Side-chain choices for a minibinder against TusB

The site on TusB, a subunit of a bacterial sulfurtransferase complex, posed a problem of mixed chemistry. Nonpolar side chains lay beside acidic, basic and amide groups, so a binder had to cover a greasy surface while accommodating neighbors that are costly to remove from water. All structures here were computed, and each verdict on binding came from a prediction of the interface rather than a measurement.

Target sequence: MSNLYLVDKIYGQNGLKIAQSDPDAKVVLIQDGVYLDASALAAKGAKVYAVAPDVERRGLSGKLSGSVEIIDYDQLVDLIVANKVINFA

Starting minibinder, 91 residues: SVRETAREIAEALLRLKSEAEEKRRRGDFETADIAQEMLEFYDNFFGLKVSKKPEGENISADEIVEHIMASGSDDLSFPLTFLEALLKKLA

Co-folded model of the target and the binder:
């Protein structure tokens, strides 16, 4: 069981900063959080996800780092039930 | 319309709270705790207090709709679709 950080833009930079000290962190970028740069976390081996509709609605399809996994809402719910949610949204 | 979508969210939130209460009564505390955490997520998202009401006490769907409309959110498809997926998984 890992911490799953839900990251939106408003509090998301604080969430990314905290996740950097968590070696098992999973991060999900939601809403305007998909604009945030999580490349440093991905470089440390953290699992970084972004929600497909949020990415597509903002015109970011194909523009996020290849290390960010694009997921749908069913996959997001699976992550939520399997992990401990930390809300920075 | 935006208001119709807000009503769908309101009804789904009340359903999620009812599901959390039912799971707790049956001793499924893990599922109930997940549902409670997601109610807290939506309370923060819309400025609501659904998760803070005692078992069996709820604000009305009409009151929730007014809070959603007043929240200024212009993207209700994300919160609705995510909530529908949650209800499906936790049911």
């Amino acid at each position: 069981m890992s911490n799953l950080y839900l990251v939106d833009k408003i509090y998301g930079q604080n969430g990314l900063k905290i996740a950097q000290s968590d070696p098992d962190a999973k991060v999900v970028l939601i809403q305007d959080g998909v604009y945030l740069d999580a490349s440093a976390l991905a470089a440390k081996g953290a699992k970084v996800y972004a929600v497909a509709p949020d990415v597509e609605r903002r015109g970011l399809s194909g523009k996020l780092s290849g290390s960010v996994e694009i997921i749908d809402y069913d996959q997001l719910v699976d992550l939520i039930v399997a992990n401990k949610v930390i809300n920075f949204a | 319309s935006v208001r119709e979508t807000a009503r769908e969210i309101a009804e789904a939130l009340l359903r999620l709270k009812s599901e959390a209460e039912e799971k707790r009564r049956r001793g499924d505390f893990e599922t109930a705790d997940i549902a409670q955490e997601m109610l807290e997520f939506y309370d923060n998202f819309f400025g609501l207090k659904v998760s803070k009401k005692p078992e069996g006490e709820n604000i009305s769907a009409d009151e929730i709709v007014e809070h959603i409309m007043a929240s200024g959110s212009d993207d209700l498809s994300f919160p609705l679709t995510f909530l529908e997926a949650l209800l499906k998984k936790l049911a």

Each variant was built on the running best and compared with it, and only mutations from a variant that replaced it were carried forward.

The first variant, F45N in binder helix 2, was predicted to be deleterious. Phe45 had rested against target Gln31, and with asparagine the binder could not be placed reliably. Asparagine's short reach or its poor fit to helices may have been responsible.

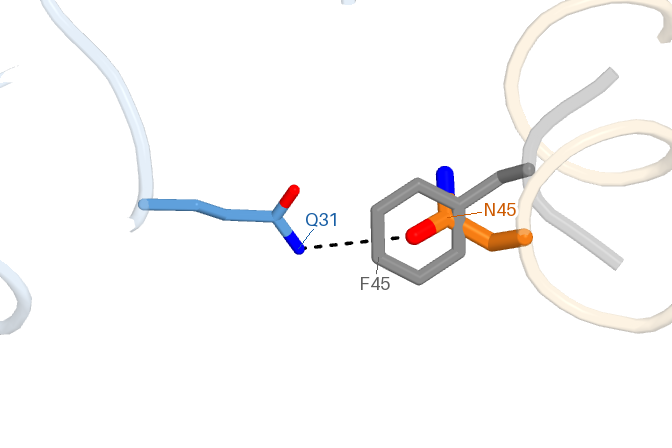
F45N beside target Gln31, with the old side chain in gray, the new one in orange and target residues in blue. Each close-up shows one of several predicted models, with close polar atoms joined by dashes; the text goes by what most predictions agree on, which may be fewer bonds.

M38W, also in helix 2, was predicted to be strongly deleterious. Met38 had lain against target Ile80 and Val85, and no dependable complex emerged with tryptophan. A flexible methionine can mold itself to branched side chains, whereas the rigid indole probably could not fit.

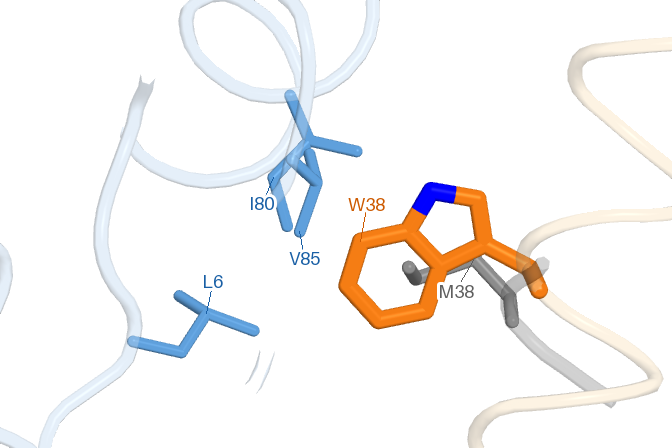
M38W with target Leu6, Ile80 and Val85.

E37T in helix 2 was predicted to be beneficial, and the variant became the running best. Glu37 had only grazed target Val85, while threonine settled against it, although binder Ala85 eased away from target Tyr73. A compact side chain with a methyl group plausibly suited valine better than a carboxylate did.

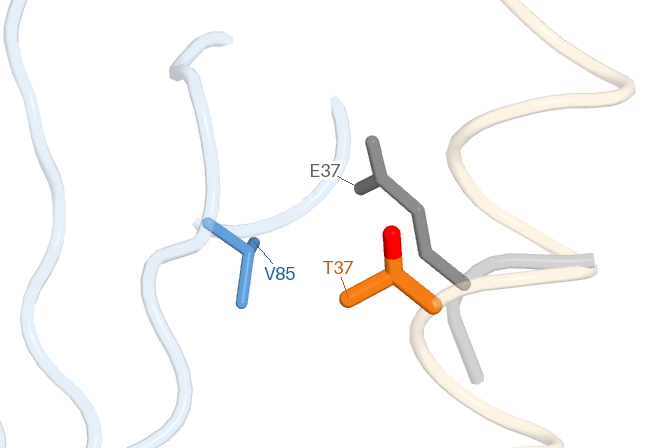
E37T next to target Val85.

Combining T37R with F78D in helix 4 was predicted to be strongly deleterious. The pair replaced the threonine on target Val85 and the ring on target Gln31 and Tyr73 with charged groups, leaving the binding mode uncertain. Neither mutation could be blamed individually.

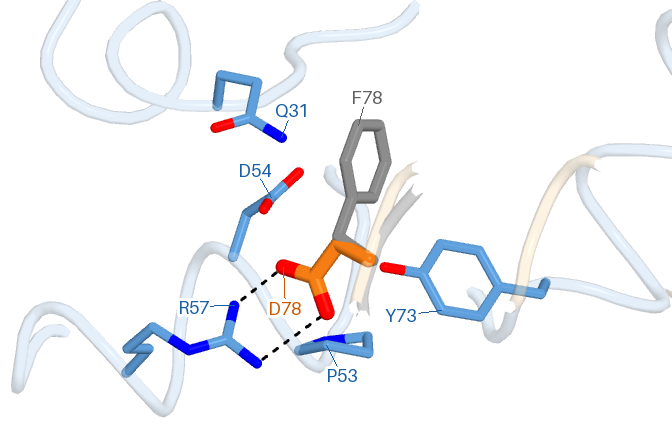
F78D among target Gln31, Pro53, Asp54, Arg57 and Tyr73.

In helix 4, A85E was predicted to be deleterious. Ala85 had lightly touched target Tyr73, Asp74 and Val77. Glutamate packed against Val77 but brought its negative charge close to Asp74. Binder Lys89 gained a salt bridge and a backbone hydrogen bond with target Asp74 yet left Val81, and binder Leu86 lost target Ile80. Repulsion and disturbed packing may have outweighed the gains.

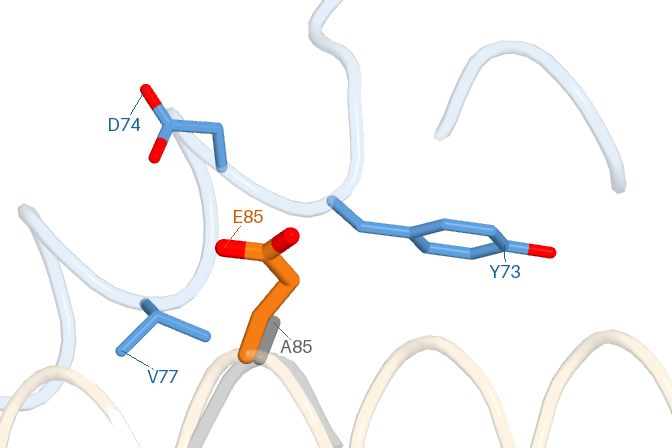
A85E facing target Tyr73, Asp74 and Val77.

A85R, with the opposite charge, was predicted to be deleterious too. Arginine lay against target Asp74 and formed a salt bridge, but binder Leu86 again lost target Ile80. Since both charges fared worse than alanine, a long side chain here seemed to upset the neighboring packing.

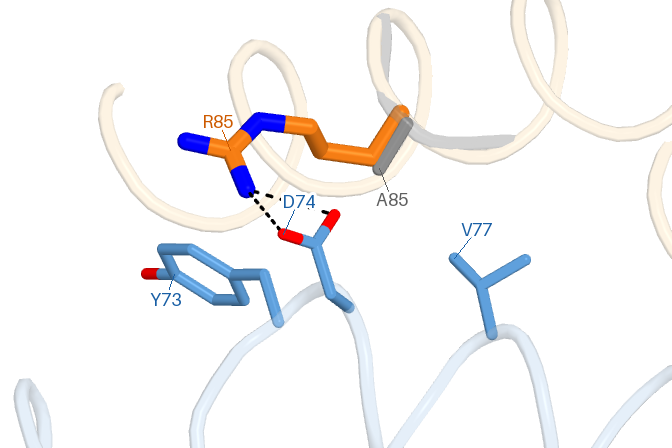
A85R facing target Tyr73, Asp74 and Val77.

A variant carrying F78Y, A85G and K89H, all in helix 4, was predicted to be strongly deleterious. Beforehand, Phe78 had covered target Gln31 and Tyr73, Ala85 had made only glancing contact, and Lys89 had crossed target Val77 and Val81 while pairing with Asp78. No trustworthy arrangement remained. Losing lysine's reach or loosening the helix with glycine could have contributed, but the effects were inseparable.

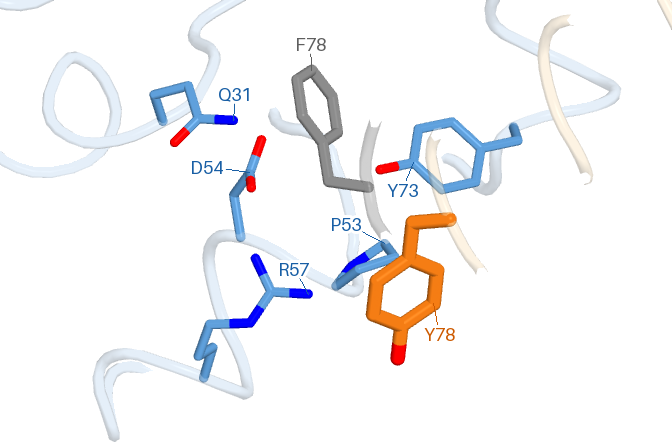
F78Y among target Gln31, Pro53, Asp54, Arg57 and Tyr73.

On its own, K89F was predicted to be strongly deleterious. Lysine had offered a hydrocarbon stem to target Val77 and Val81 and a charged tip to Asp78. The variant could not be docked with confidence, suggesting that a purely nonpolar ring was no substitute for that combination.

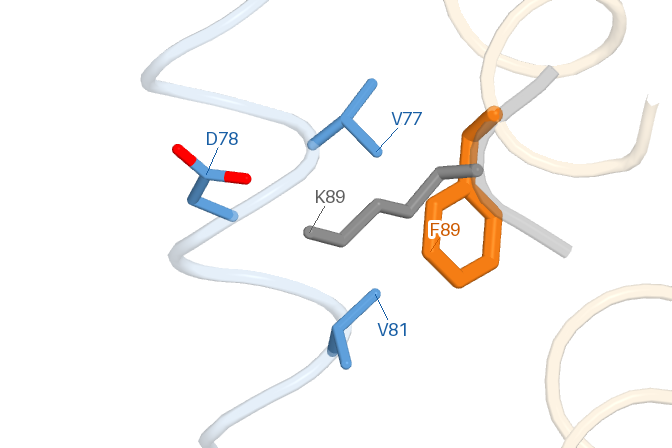
K89F near target Val77, Asp78 and Val81.

S73R in a binder loop, together with F78G, was predicted to be strongly beneficial, and both were carried forward. Ser73 had lacked a consistent partner, whereas Arg73 formed a salt bridge with target Asp8. Gly78 gave up the ring's packing on target Gln31 and Tyr73, merely brushing the latter. The new charge pair, relief of crowding, or both might have explained the gain.

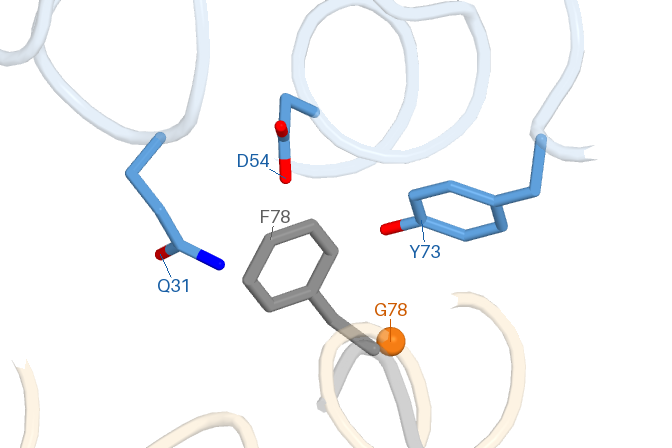
F78G with target Gln31, Asp54 and Tyr73.

Back in helix 2, F45Q was predicted to be beneficial and joined the running best. Glutamine traded packing on target Gln31 for faint contact with Asp8, Gln31 and Ala89, while binder Asn44 gained a hydrogen bond to the backbone of target Ala89. Longer and more comfortable in a helix than asparagine, glutamine may have suited this polar edge, though the two amides were tested in different backgrounds.

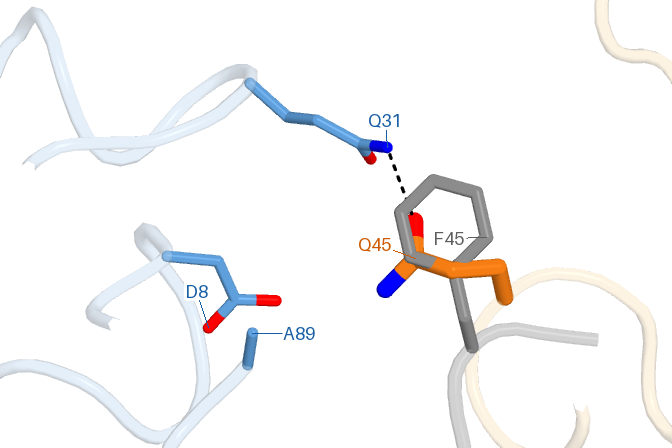
F45Q beside target Asp8, Gln31 and Ala89.

F82Q in helix 4 was predicted to be strongly deleterious. Phe82 had nestled among target Tyr73, Leu76, Val77 and Ile80, of which glutamine retained only Tyr73. Binder Phe41 gained packing on target Leu6, and binder Gln45 a hydrogen bond to target Asp8, but these apparently could not repay the loss of nonpolar burial.

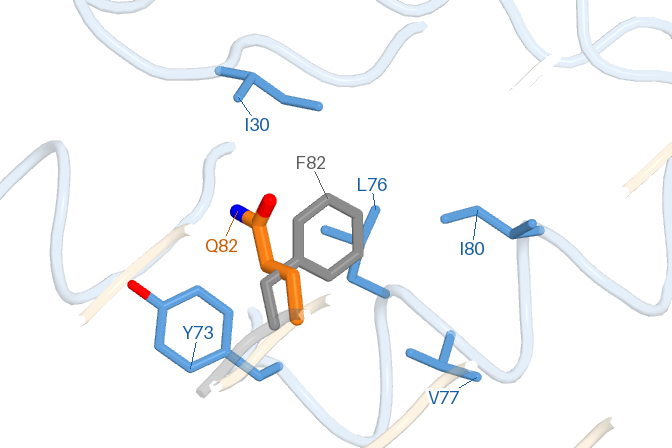
F82Q among target Ile30, Tyr73, Leu76, Val77 and Ile80.

The helix 2 pair F41T and N44A was predicted to be strongly deleterious. Phe41 had spanned target Ile30, Asn87 and Ala89, while threonine reached only Asn87. Ala44 could not keep asparagine's hydrogen bond to the backbone of target Ala89. Either loss may have mattered, and a renewed salt bridge from binder Arg73 to target Asp8 did not compensate.

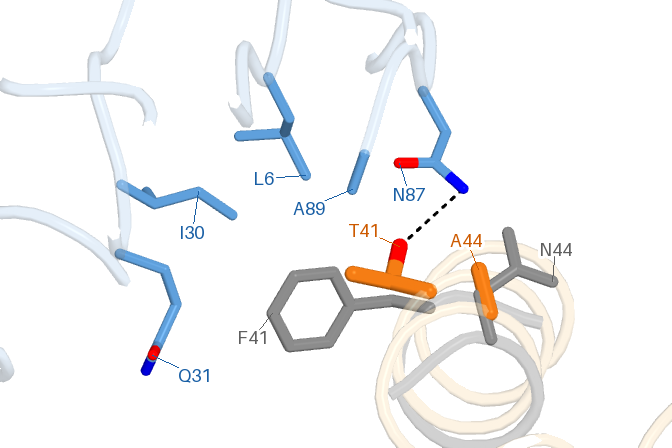
F41T and N44A with target Leu6, Ile30, Gln31, Asn87 and Ala89.

Together, A12G and E19L in helix 1 and P79F in helix 4 were predicted to be beneficial, and all were kept. Positions 12 and 19 had no lasting contact with the target before or after. Pro79 had skimmed target Tyr73, whereas Phe79 leaned on Gln31. That contact was the most visible explanation, although effects on the binder's own fold could not be excluded.

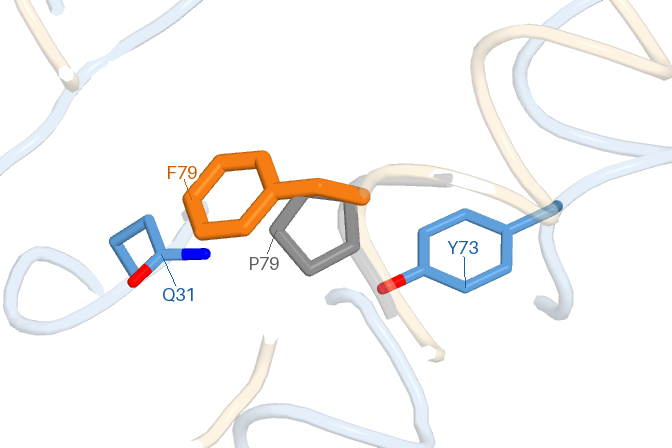
P79F near target Gln31 and Tyr73.

G78Y was predicted to be neutral, so glycine stayed. Where glycine had scarcely met target Tyr73, tyrosine packed against Pro53, Arg57 and Tyr73, and binder Asp75 no longer sat near the like-charged target Asp54. The contacts did not explain why this brought no gain.

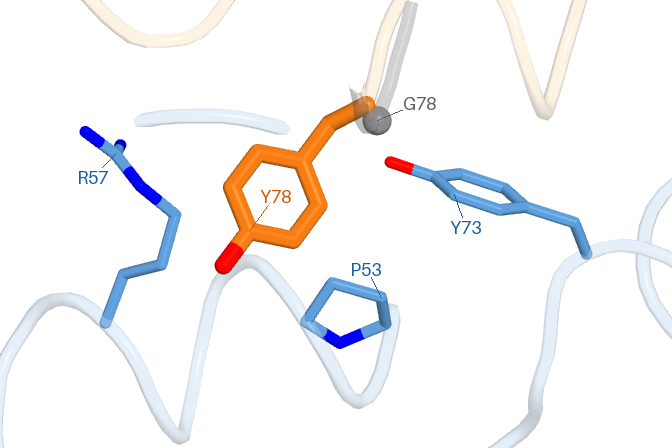
G78Y with target Pro53, Arg57 and Tyr73.

The combination of F41Y, N44Y and F82A was predicted to be strongly deleterious. It altered the ring on target Ile30, Asn87 and Ala89, replaced the asparagine that met target Tyr11 and the Ala89 backbone, and removed the ring lodged among target Tyr73, Leu76, Val77 and Ile80. No reliable complex resulted. The earlier F82Q outcome made F82A a likely contributor, without clearing either tyrosine.

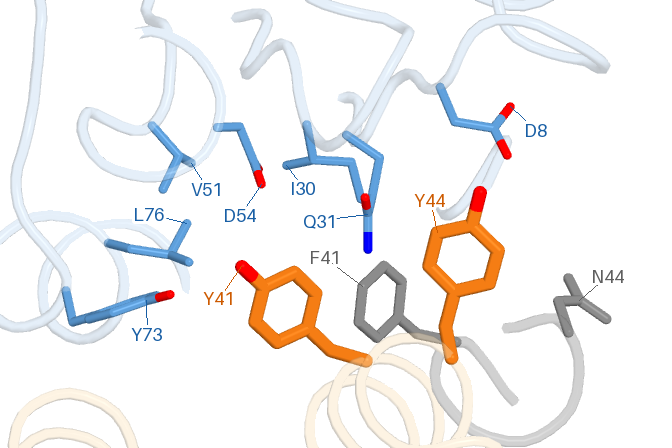
F41Y and N44Y with target Asp8, Ile30, Gln31, Val51, Asp54, Tyr73 and Leu76.

T37W in helix 2 was predicted to be strongly deleterious. Tryptophan extended threonine's contact with target Val85 to Leu6, Ile80 and Asn87. However, binder Met38 lost target Leu6 and Ile80, and binder Phe41 lost target Asn87. The large ring appeared to gain its surface by displacing its neighbors.

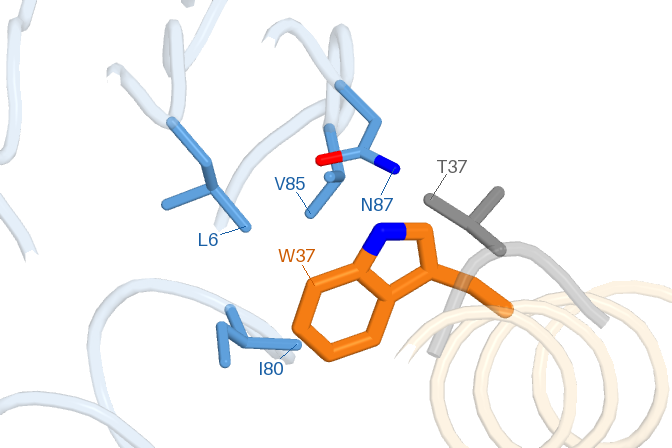
T37W among target Leu6, Ile80, Val85 and Asn87.

Pairing F41D in helix 2 with K89L in helix 4 was predicted to be strongly deleterious. Aspartate put a charge where a ring had covered target Ile30, Asn87 and Ala89, and leucine could not reproduce the salt bridge to target Asp78. The binder's placement became uncertain, and either mutation could have been responsible.

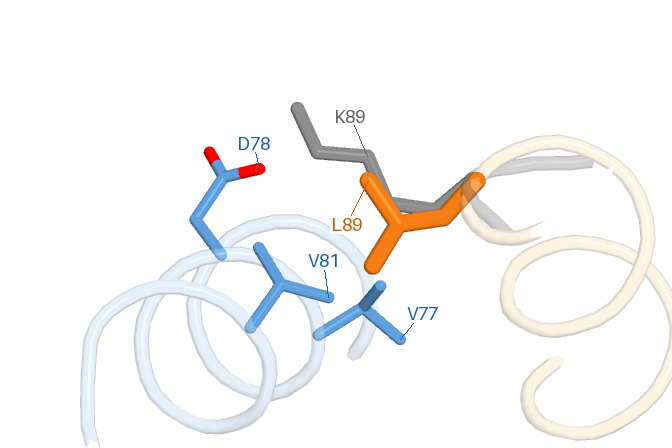
K89L, overlaid on the earlier design's pose, with target Val77, Asp78 and Val81.

The best design overall carried A12G, E19L, E37T, F45Q, S73R, F78G and P79F. Its predicted binding was far better than the start's, and its interface was modelled with confidence.

Final sequence: SVRETAREIAEGLLRLKSLAEEKRRRGDFETADIAQTMLEFYDNQFGLKVSKKPEGENISADEIVEHIMASGRDDLSGFLTFLEALLKKLA

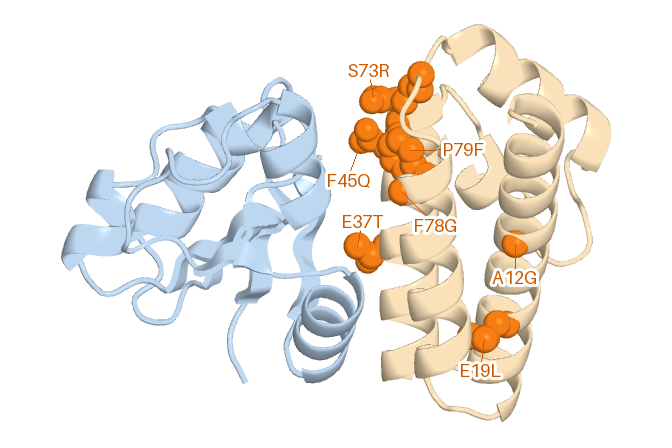
The final complex, with the target in pale blue, the binder in pale orange and side chains that differ from the start as orange spheres.

The predictions favored a largely nonpolar interface carried by binder helices 2 and 4. Single mutations gave the clearest support to an aromatic Phe82 against target Tyr73, Leu76, Val77 and Ile80, a flexible Met38 against target Leu6 and Ile80, and a long, positive Lys89 across target Val77, Val81 and Asp78. Small side chains were preferred beside these, namely Thr37 and Ala85, and glutamine did best of the residues tried at binder position 45.

Support for the other binder positions came only from combined mutations. These favored Phe41 over target Ile30, Asn87 and Ala89, Asn44 bonded to the target Ala89 backbone, and Phe79 and Arg73, which ended up packing against and hydrogen bonding to target Gln31, respectively. Binder position 78 accepted glycine or tyrosine. The predictions disfavored tryptophan at binder positions 37 and 38, asparagine at 45, long charged residues at 85, and loss of the ring at 82 or the lysine at 89. They also argued against adding contacts at the expense of the nonpolar packing already in place.